# Nanobody design against a type VI secretion protein from Erwiniaceae

Target, a type VI secretion protein from Erwiniaceae: MKKFLMLFALTLSPAALAITPPVPDSFKQPQIFSNWLLNRCAGKASTDKAFTNDAFKSASAWLEVSHLPVEAFSDGDKLINAYLKMNLTGSVTGNFNMMKCTLLSQSQDAEALYNKYKK

Starting nanobody, numbered sequentially along the chain: QVQLVETGGGLVQPGGSLKLSCAASGSSVSNLLMGWYRQAPGKQRELVATMTLSGSAKSEDSVKGRFTISRDNAKNTVYLQMNSLKPEDTAVYYCNAFDAASALGAYWGQGTQVTVSS

Backbone model:
Amino acid sequence: MKKFLMLFALTLSPAALAITPPVPDSFKQPQIFSNWLLNRCAGKASTDKAFTNDAFKSASAWLEVSHLPVEAFSDGDKLINAYLKMNLTGSVTGNFNMMKCTLLSQSQDAEALYNKYKK
Amino acid sequence: QVQLVETGGGLVQPGGSLKLSCAASGSSVSNLLMGWYRQAPGKQRELVATMTLSGSAKSEDSVKGRFTISRDNAKNTVYLQMNSLKPEDTAVYYCNAFDAASALGAYWGQGTQVTVSS
């Protein structure tokens, strides 16, 4: 009776699937807030509805594991708006909204906001 | 635009219970990060309980074991069950929400008075 064939096993390409992404709740709380700021900022900066929806859902996943109160996220939106309004200059023309969001997420302003509301 | 209406406050004796309600309109409570806050006379407003987007509940240490936040998606309402009330729980209780699904931000209710007195 040749039932087990074998079978298979062969479809396994371990190298292509050998990734181990971290889980969101394994991050420290300051980094969770930085990641929320990055994703929220990207969503607020975009005019593409599909991208905005994905960015807000991604930010909400970080918010779910945050210990901060509602005020932190309300103030976070104000800080995001301030960063998106600033002008960046360089050799290439453009708004650079993703650079603004990256700068925000790594900024002392973001750290100060986190420290204002942490327990 | 989200609107929040609190009800259920009142006068209660020590050891008693109250259940506060926060009815939301303009957005589903499943899209809102919601919390109950309280402010006693002369004190800063403090968070007492949080309801996450997925429906996870957390009570703050000052009220843990006595206050429980819950949600009814069908009624679009969040509750605060308050048991074993003490005079120090006397405050105005506020419902607050952050709209995670849009750029519109946060909203506050007008508050409901809770008084715990003999």
């Amino acid at each position: 009776m040749k039932k087990f064939l074998m079978l298979f096993a062969l479809t396994l390409s371990p190298a292509a699937l050998a990734i181990t992404p971290p889980v969101p709740d394994s991050f420290k709380q300051p980094q969770i807030f930085s990641n929320w700021l990055l994703n929220r900022c990207a969503g607020k900066a975009s005019t593409d509805k599909a991208f905005t929806n994905d960015a807000f859902k991604s930010a909400s996943a970080w918010l779910e594991v945050s210990h901060l109160p509602v005020e932190a996220f309300s103030d976070g939106d104000k800080l995001i708006n301030a960063y998106l309004k600033m002008n960046l200059t360089g050799s290439v023309t453009g708004n650079f909204n993703m650079m603004k969001c990256t700068l925000l997420s790594q900024s002392q302003d973001a750290e100060a906001l986190y420290n204002k509301y942490k327990k | 635009q989200v609107q929040l209406v609190e009800t259920g406050g009142g006068l209660v004796q020590p050891g008693g219970s109250l259940k506060l309600s926060c009815a939301a309109s303009g957005s589903s409570v499943s899209n809102l990060l919601m919390g109950w806050y309280r402010q006693a006379p002369g004190k800063q407003r403090e968070l007492v309980a949080t309801m996450t987007l997925s429906g996870s509940a957390k009570s703050e240490d000052s009220v843990k074991g006595r206050f429980t936040i819950s949600r009814d998606n069908a009624k679009n309402t969040v509750y605060l069950q308050m048991n074993s009330l003490k005079p120090e729980d006397t405050a105005v209780y506020y419902c607050n929400a952050f709209d995670a699904a849009s750029a519109l931000g946060a909203y506050w209710g007008q508050g409901t008075q809770v008084t715990v007195s003999s």

All structures and binding outcomes here were computed, and none was measured.

## CDR2 and CDR3 against the target's helices

Round 1 changed A to D at position 106 in CDR3, and predicted affinity fell. The alanine had only grazed the target's S74, and the model could not place the variant with confidence. So light a contact does little to explain the loss, although aspartate may have been costly to desolvate there.

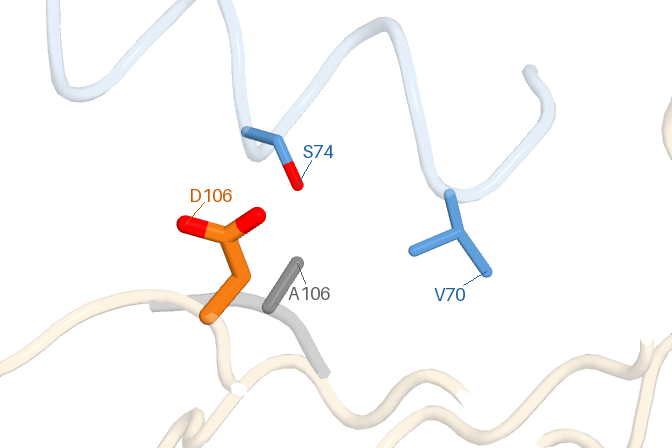
A to D at binder position 106 beside target V70 and S74, with the old side chain in gray, the new one in orange and target residues in blue. Here and below, any dashes link polar atoms that lie close in one sampled model; a bond that most other predictions lack is treated as absent in the text.

In round 2, S to K at position 54 in CDR2 was predicted to diminish binding. The serine had hydrogen-bonded to the target's E64 through both backbone and side chain. Lysine offered a complementary charge, yet no reliable complex emerged, perhaps because its long side chain could not reproduce that close geometry.

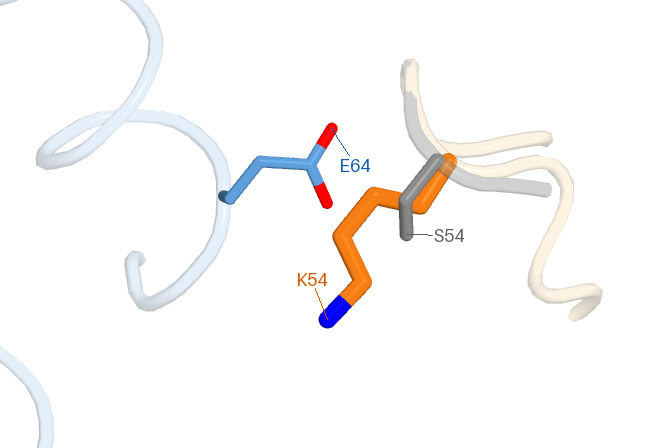
S to K at binder position 54, with target E64.

Round 3, S to F at position 102 in CDR3, came out far behind in the prediction. The serine's backbone had formed a hydrogen bond with the target's R40, and the variant's placement was uncertain. Phenylalanine has the same backbone atoms, so its bulk may have disturbed the loop shape that presented them.

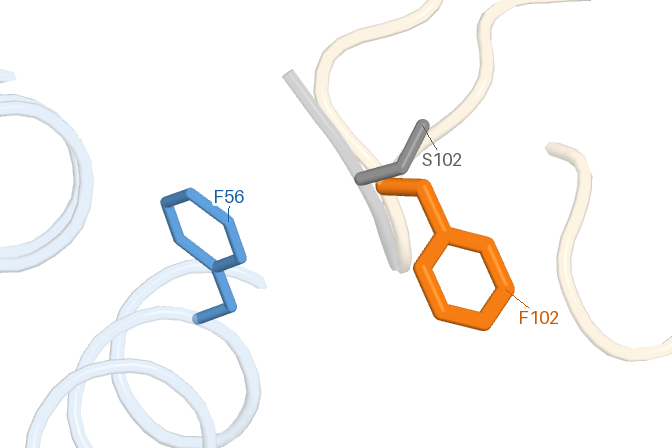
S to F at binder position 102, with target F56.

Round 4 combined L to I at position 53 in CDR2 with A to F at position 100, and predicted binding was much weaker. The leucine had rested on the target's S60 and made a backbone hydrogen bond to E64, while the alanine's backbone had bonded to the target's R40. With two anchors altered and no dependable pose, neither mutation could be singled out.

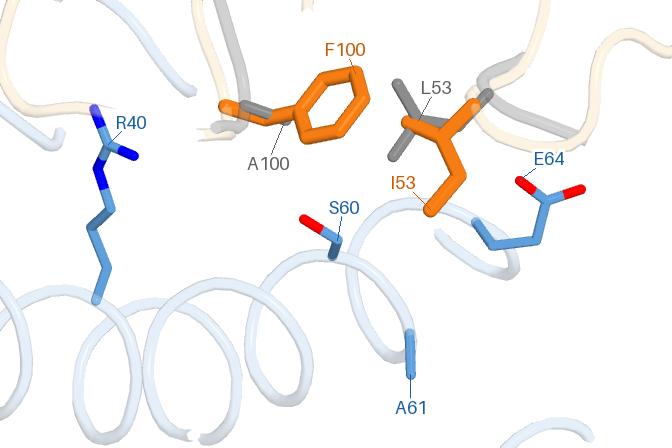
L to I at binder position 53 and A to F at position 100, with target R40, S60, A61 and E64.

A to E at position 100, in round 5, was predicted to be damaging. Glutamate might have paired with the target's R40, but the model settled on no clear arrangement. Alanine had reached that arginine through its backbone, and the site probably had little room for a larger side chain, whether charged or aromatic.

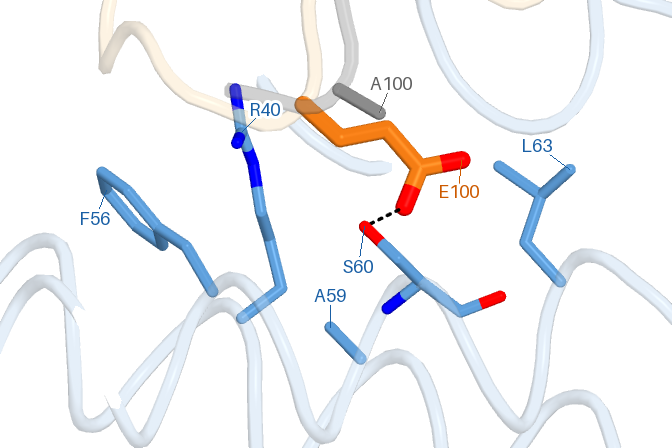
A to E at binder position 100, with target R40, F56, A59, S60 and L63.

## The hydrophobic patch and its border at target E64

Round 6 changed L to F at position 33 in CDR1, which was predicted to be tolerated, with essentially no change. Both side chains lay against the target's L63, V70 and F73. This hydrophobic patch apparently accepted either shape, and the leucine was kept.

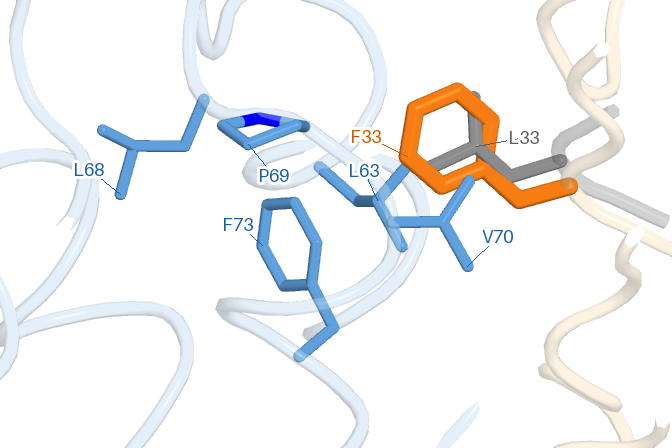
L to F at binder position 33, with target L63, L68, P69, V70 and F73.

With T to P at position 52 in CDR2, round 7 saw predicted affinity fall steeply. The threonine had hydrogen-bonded to the target's E64, and the variant could not be positioned reliably. Besides lacking a hydroxyl, proline removes the backbone NH and restricts the chain, which may have distorted the neighboring stretch of CDR2.

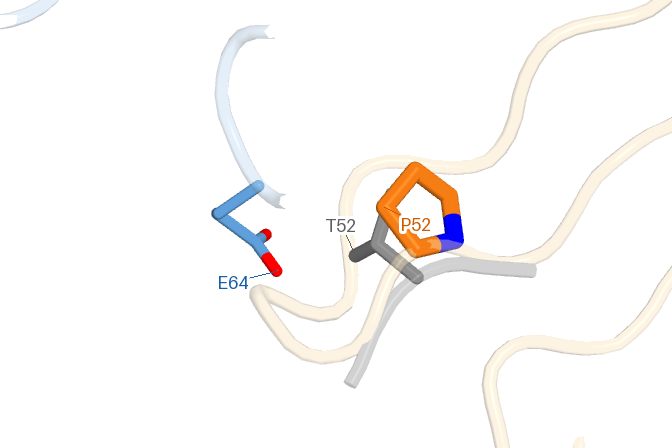
T to P at binder position 52, laid onto the earlier design's pose, with target E64.

Round 8 tested L to I at position 53 alone, and it came out behind in the prediction. No convincing pose replaced the leucine's contacts with the target's S60 and E64. Isoleucine is just as hydrophobic but branches nearer the backbone, so shape probably mattered. The loss was smaller than in round 4, suggesting that phenylalanine at binder position 100 had added to the damage there.

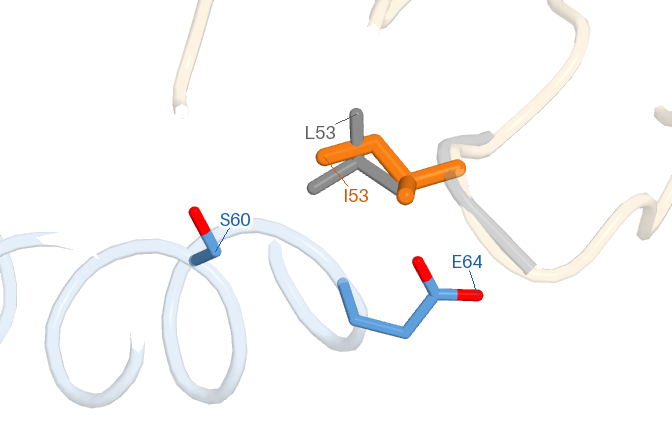
L to I at binder position 53, with target S60 and E64.

Round 9 paired L to Y at position 53 with N to T at position 96 in CDR3, and the pair was predicted to diminish binding severely. The leucine had sat by the target's S60 and E64, and the asparagine against its V70. The new complex was too uncertain to interpret. Tyrosine may have been another poor match for leucine's shape, but its effect could not be separated from the threonine's.

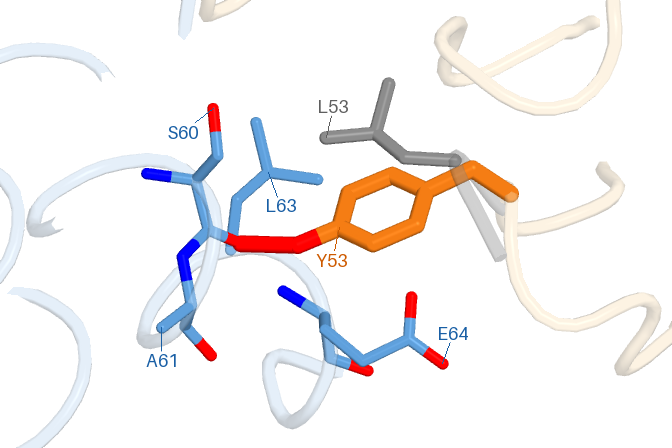
L to Y at binder position 53, with target S60, A61, L63 and E64.

In round 10, N to V at position 96 was predicted to boost binding. Valine met the target's V70 as asparagine had, but put a nonpolar surface against it, probably avoiding the cost of burying a polar amide. The binder's F98 also reached target V70, and the backbone of binder A100 gained a hydrogen bond to target S60, while binder L53 moved off that serine. This variant became the best design so far.

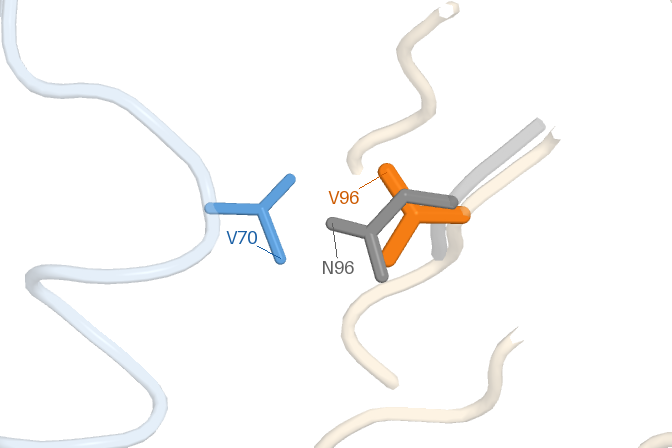
N to V at binder position 96, with target V70.

## CDR3 at the target's R40 and D77

Round 11 introduced F to Y at position 98 and A to P at position 103, both in CDR3, and predicted affinity rose. Tyrosine preserved the ring's packing against the target's W36, L63, V70, F73 and D77, gave up packing on R40 and S74, and formed hydrogen bonds with R40 and D77. Its hydroxyl seemed well suited to a hydrophobic site with a charged rim. At binder position 103, where alanine had made only glancing contacts, the proline's backbone bonded to target R40, and its ring may have steadied the loop.

Elsewhere, binder A100 settled against target A59. Binder T52 and the backbones of L53 and S54 lost their hydrogen bonds to target E64, and binder L53 instead leaned on target L63 and E64. Both mutations were carried forward, with their separate contributions unknown.

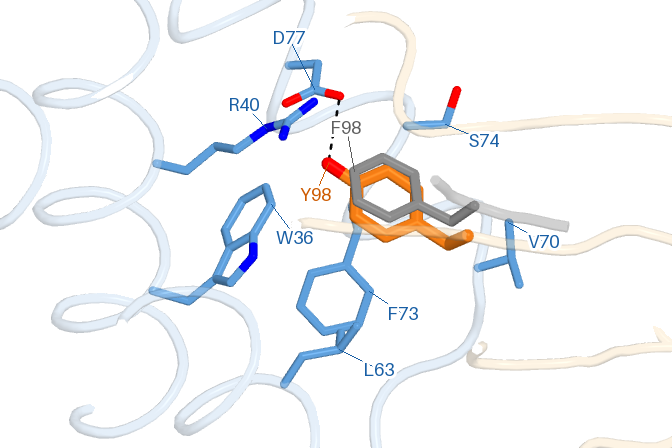
F to Y at binder position 98, with target W36, R40, L63, V70, F73, S74 and D77.

## CDR2 at the target's H67 loop

Round 12 changed T to Y at position 52, and predicted binding was far stronger. By then the threonine only brushed the target's S66. The longer tyrosine lay against the target's H67 and hydrogen-bonded to its backbone. It apparently put a nearly idle position to work without imposing proline's backbone constraints, and it joined the best design so far.

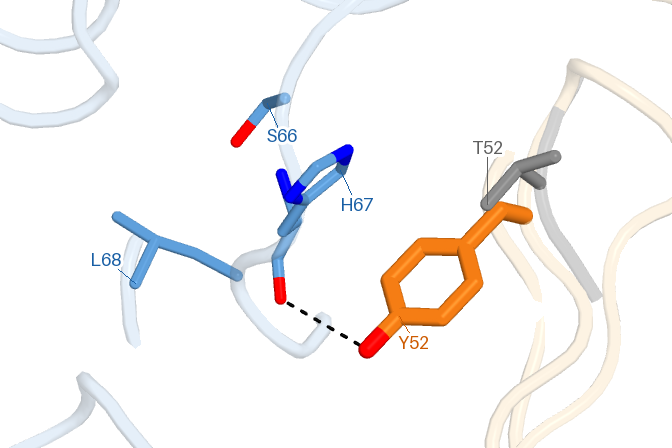
T to Y at binder position 52, with target S66, H67 and L68.

## The edges of the interface

Round 13 repeated A to D at position 106 on the updated design, and it again came out behind in the prediction. Where alanine had scarcely met the target's S74, aspartate pressed against it and formed a hydrogen bond, and binder P103 gained contact with target F56. These additions do not explain the decline. Desolvating a carboxylate near the target's acidic E71 and D77 may have cost more than the bond returned, here as in round 1.

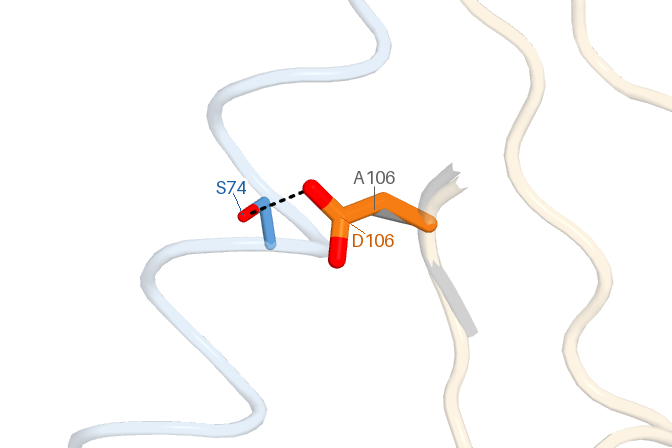
A to D at binder position 106, with target S74.

In round 14, A to V at position 101 and L to V at position 104, both in CDR3, were together predicted to be damaging. Binder position 101 lost its backbone hydrogen bond to the target's S60 and kept only faint contacts, while position 104 stayed at the fringe of target R40 and D77. Binder A100 lost its packing on target A59, though binder P103 gained some on target F56. A branched residue at position 101 may have shifted the loop, but neither mutation was tested alone.

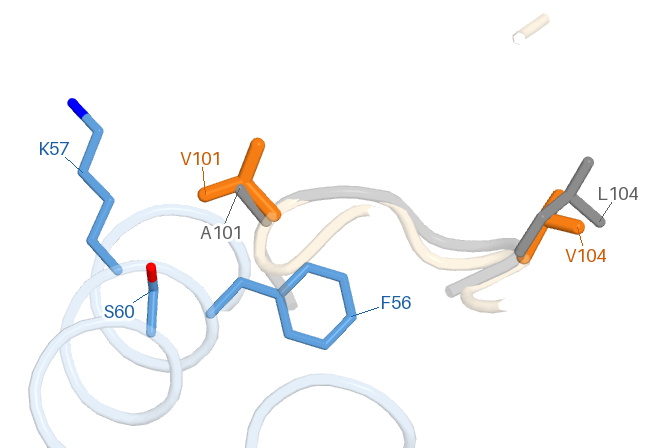
A to V at binder position 101 and L to V at position 104, with target F56, K57 and S60.

Round 15 made V to I at position 29 in CDR1 and K to Y at position 58 in CDR2, leaving predicted affinity about level. Neither residue at position 29 had lasting contact with the target. The lysine had only skirted the target's K119, whereas tyrosine rested against it. Neither mutation was kept.

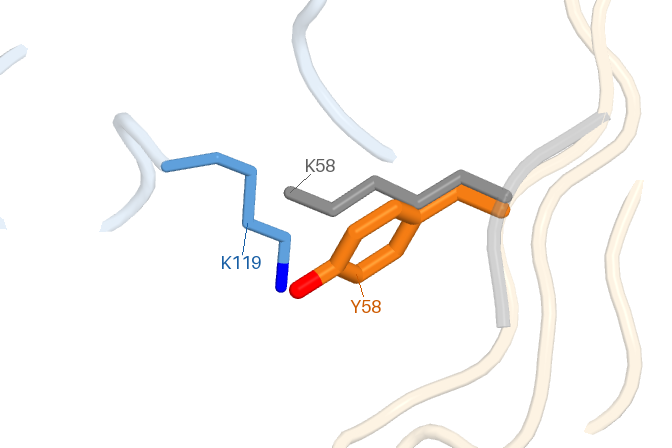
K to Y at binder position 58, with target K119.

## The aromatic site and the target's C-terminus

Y to R at position 98, in round 16, was predicted to be severely damaging. Tyrosine had packed among the target's W36, L63, V70 and F73 while bonding to R40 and D77, and the arginine variant found no trustworthy pose. Although arginine could in principle pair with target D77, it probably brought charge into a hydrophobic site and too near target R40. Both phenylalanine and tyrosine had supplied an aromatic ring there.

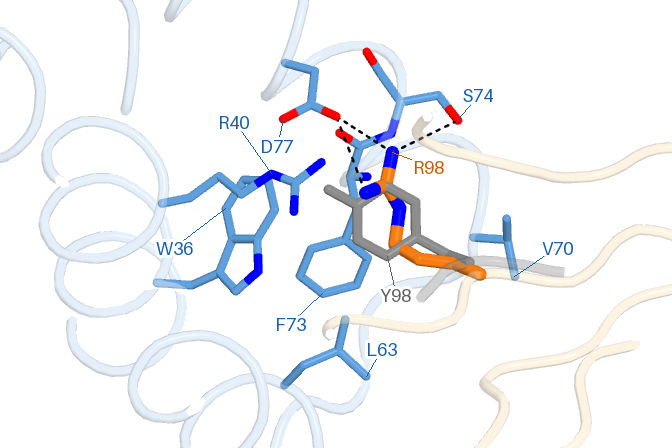
Y to R at binder position 98, with target W36, R40, L63, V70, F73, S74 and D77.

Round 17 tried K to Y at position 58 alone, and predicted binding was effectively unchanged. Tyrosine again turned a marginal contact with the target's K119 into packing, but that terminal lysine may be too mobile to reward it. The match with round 15 suggested that the position 29 mutation had also been neutral. The binder's lysine was retained.

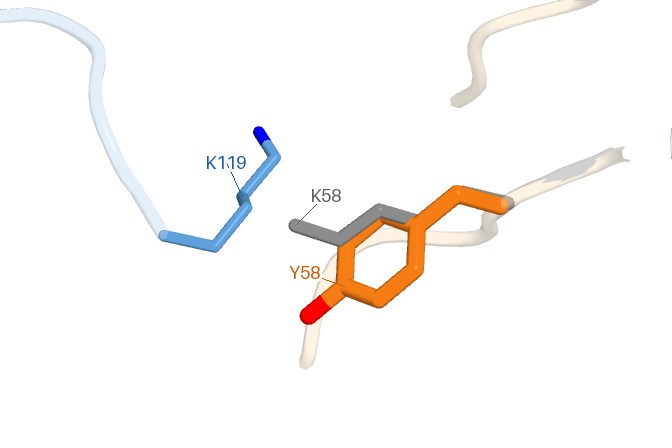
K to Y at binder position 58, with target K119.

## What this target wants from a binder

The best design overall came from round 12 and carried T to Y at position 52, N to V at position 96, F to Y at position 98 and A to P at position 103. It came out far ahead of the starting nanobody in the prediction, with a confidently modelled interface.

Final sequence: QVQLVETGGGLVQPGGSLKLSCAASGSSVSNLLMGWYRQAPGKQRELVATMYLSGSAKSEDSVKGRFTISRDNAKNTVYLQMNSLKPEDTAVYYCVAYDAASPLGAYWGQGTQVTVSS

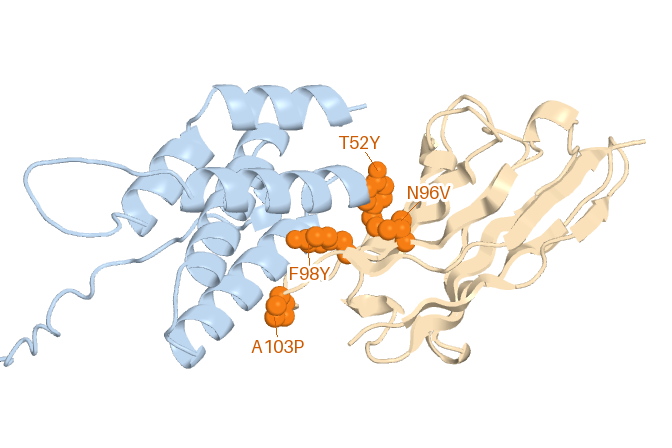
The whole final complex, with the target in pale blue, the binder in pale orange and the side chains that differ from the start as orange spheres.

The predictions favored hydrophobic cover over the target's L63, V70 and F73, supplied by leucine or phenylalanine at binder position 33, valine at 96 and an aromatic ring at 98. Tyrosine at 98, introduced along with proline at 103, also bonded to target R40 and D77. The binder's CDR3 backbone held target R40 through A100, S102 and P103, and target S60 through A101, which argues for compact side chains along that stretch.

In the binder's CDR2, the predictions favored tyrosine at 52 to reach target H67, and leucine at 53 against target L63 and E64. Framework residues completed the modelled interface, although none was varied: binder Y37 and R45 engaged target E71, binder L47 lay on target P69, and binder E60 formed a salt bridge with target K119.

The predictions disfavored proline at binder position 52, isoleucine at 53 and large side chains at 100 and 102. They also disfavored new charges at 54, 98, 100 and 106, even where an opposite charge or a hydrogen-bond partner lay nearby on the target.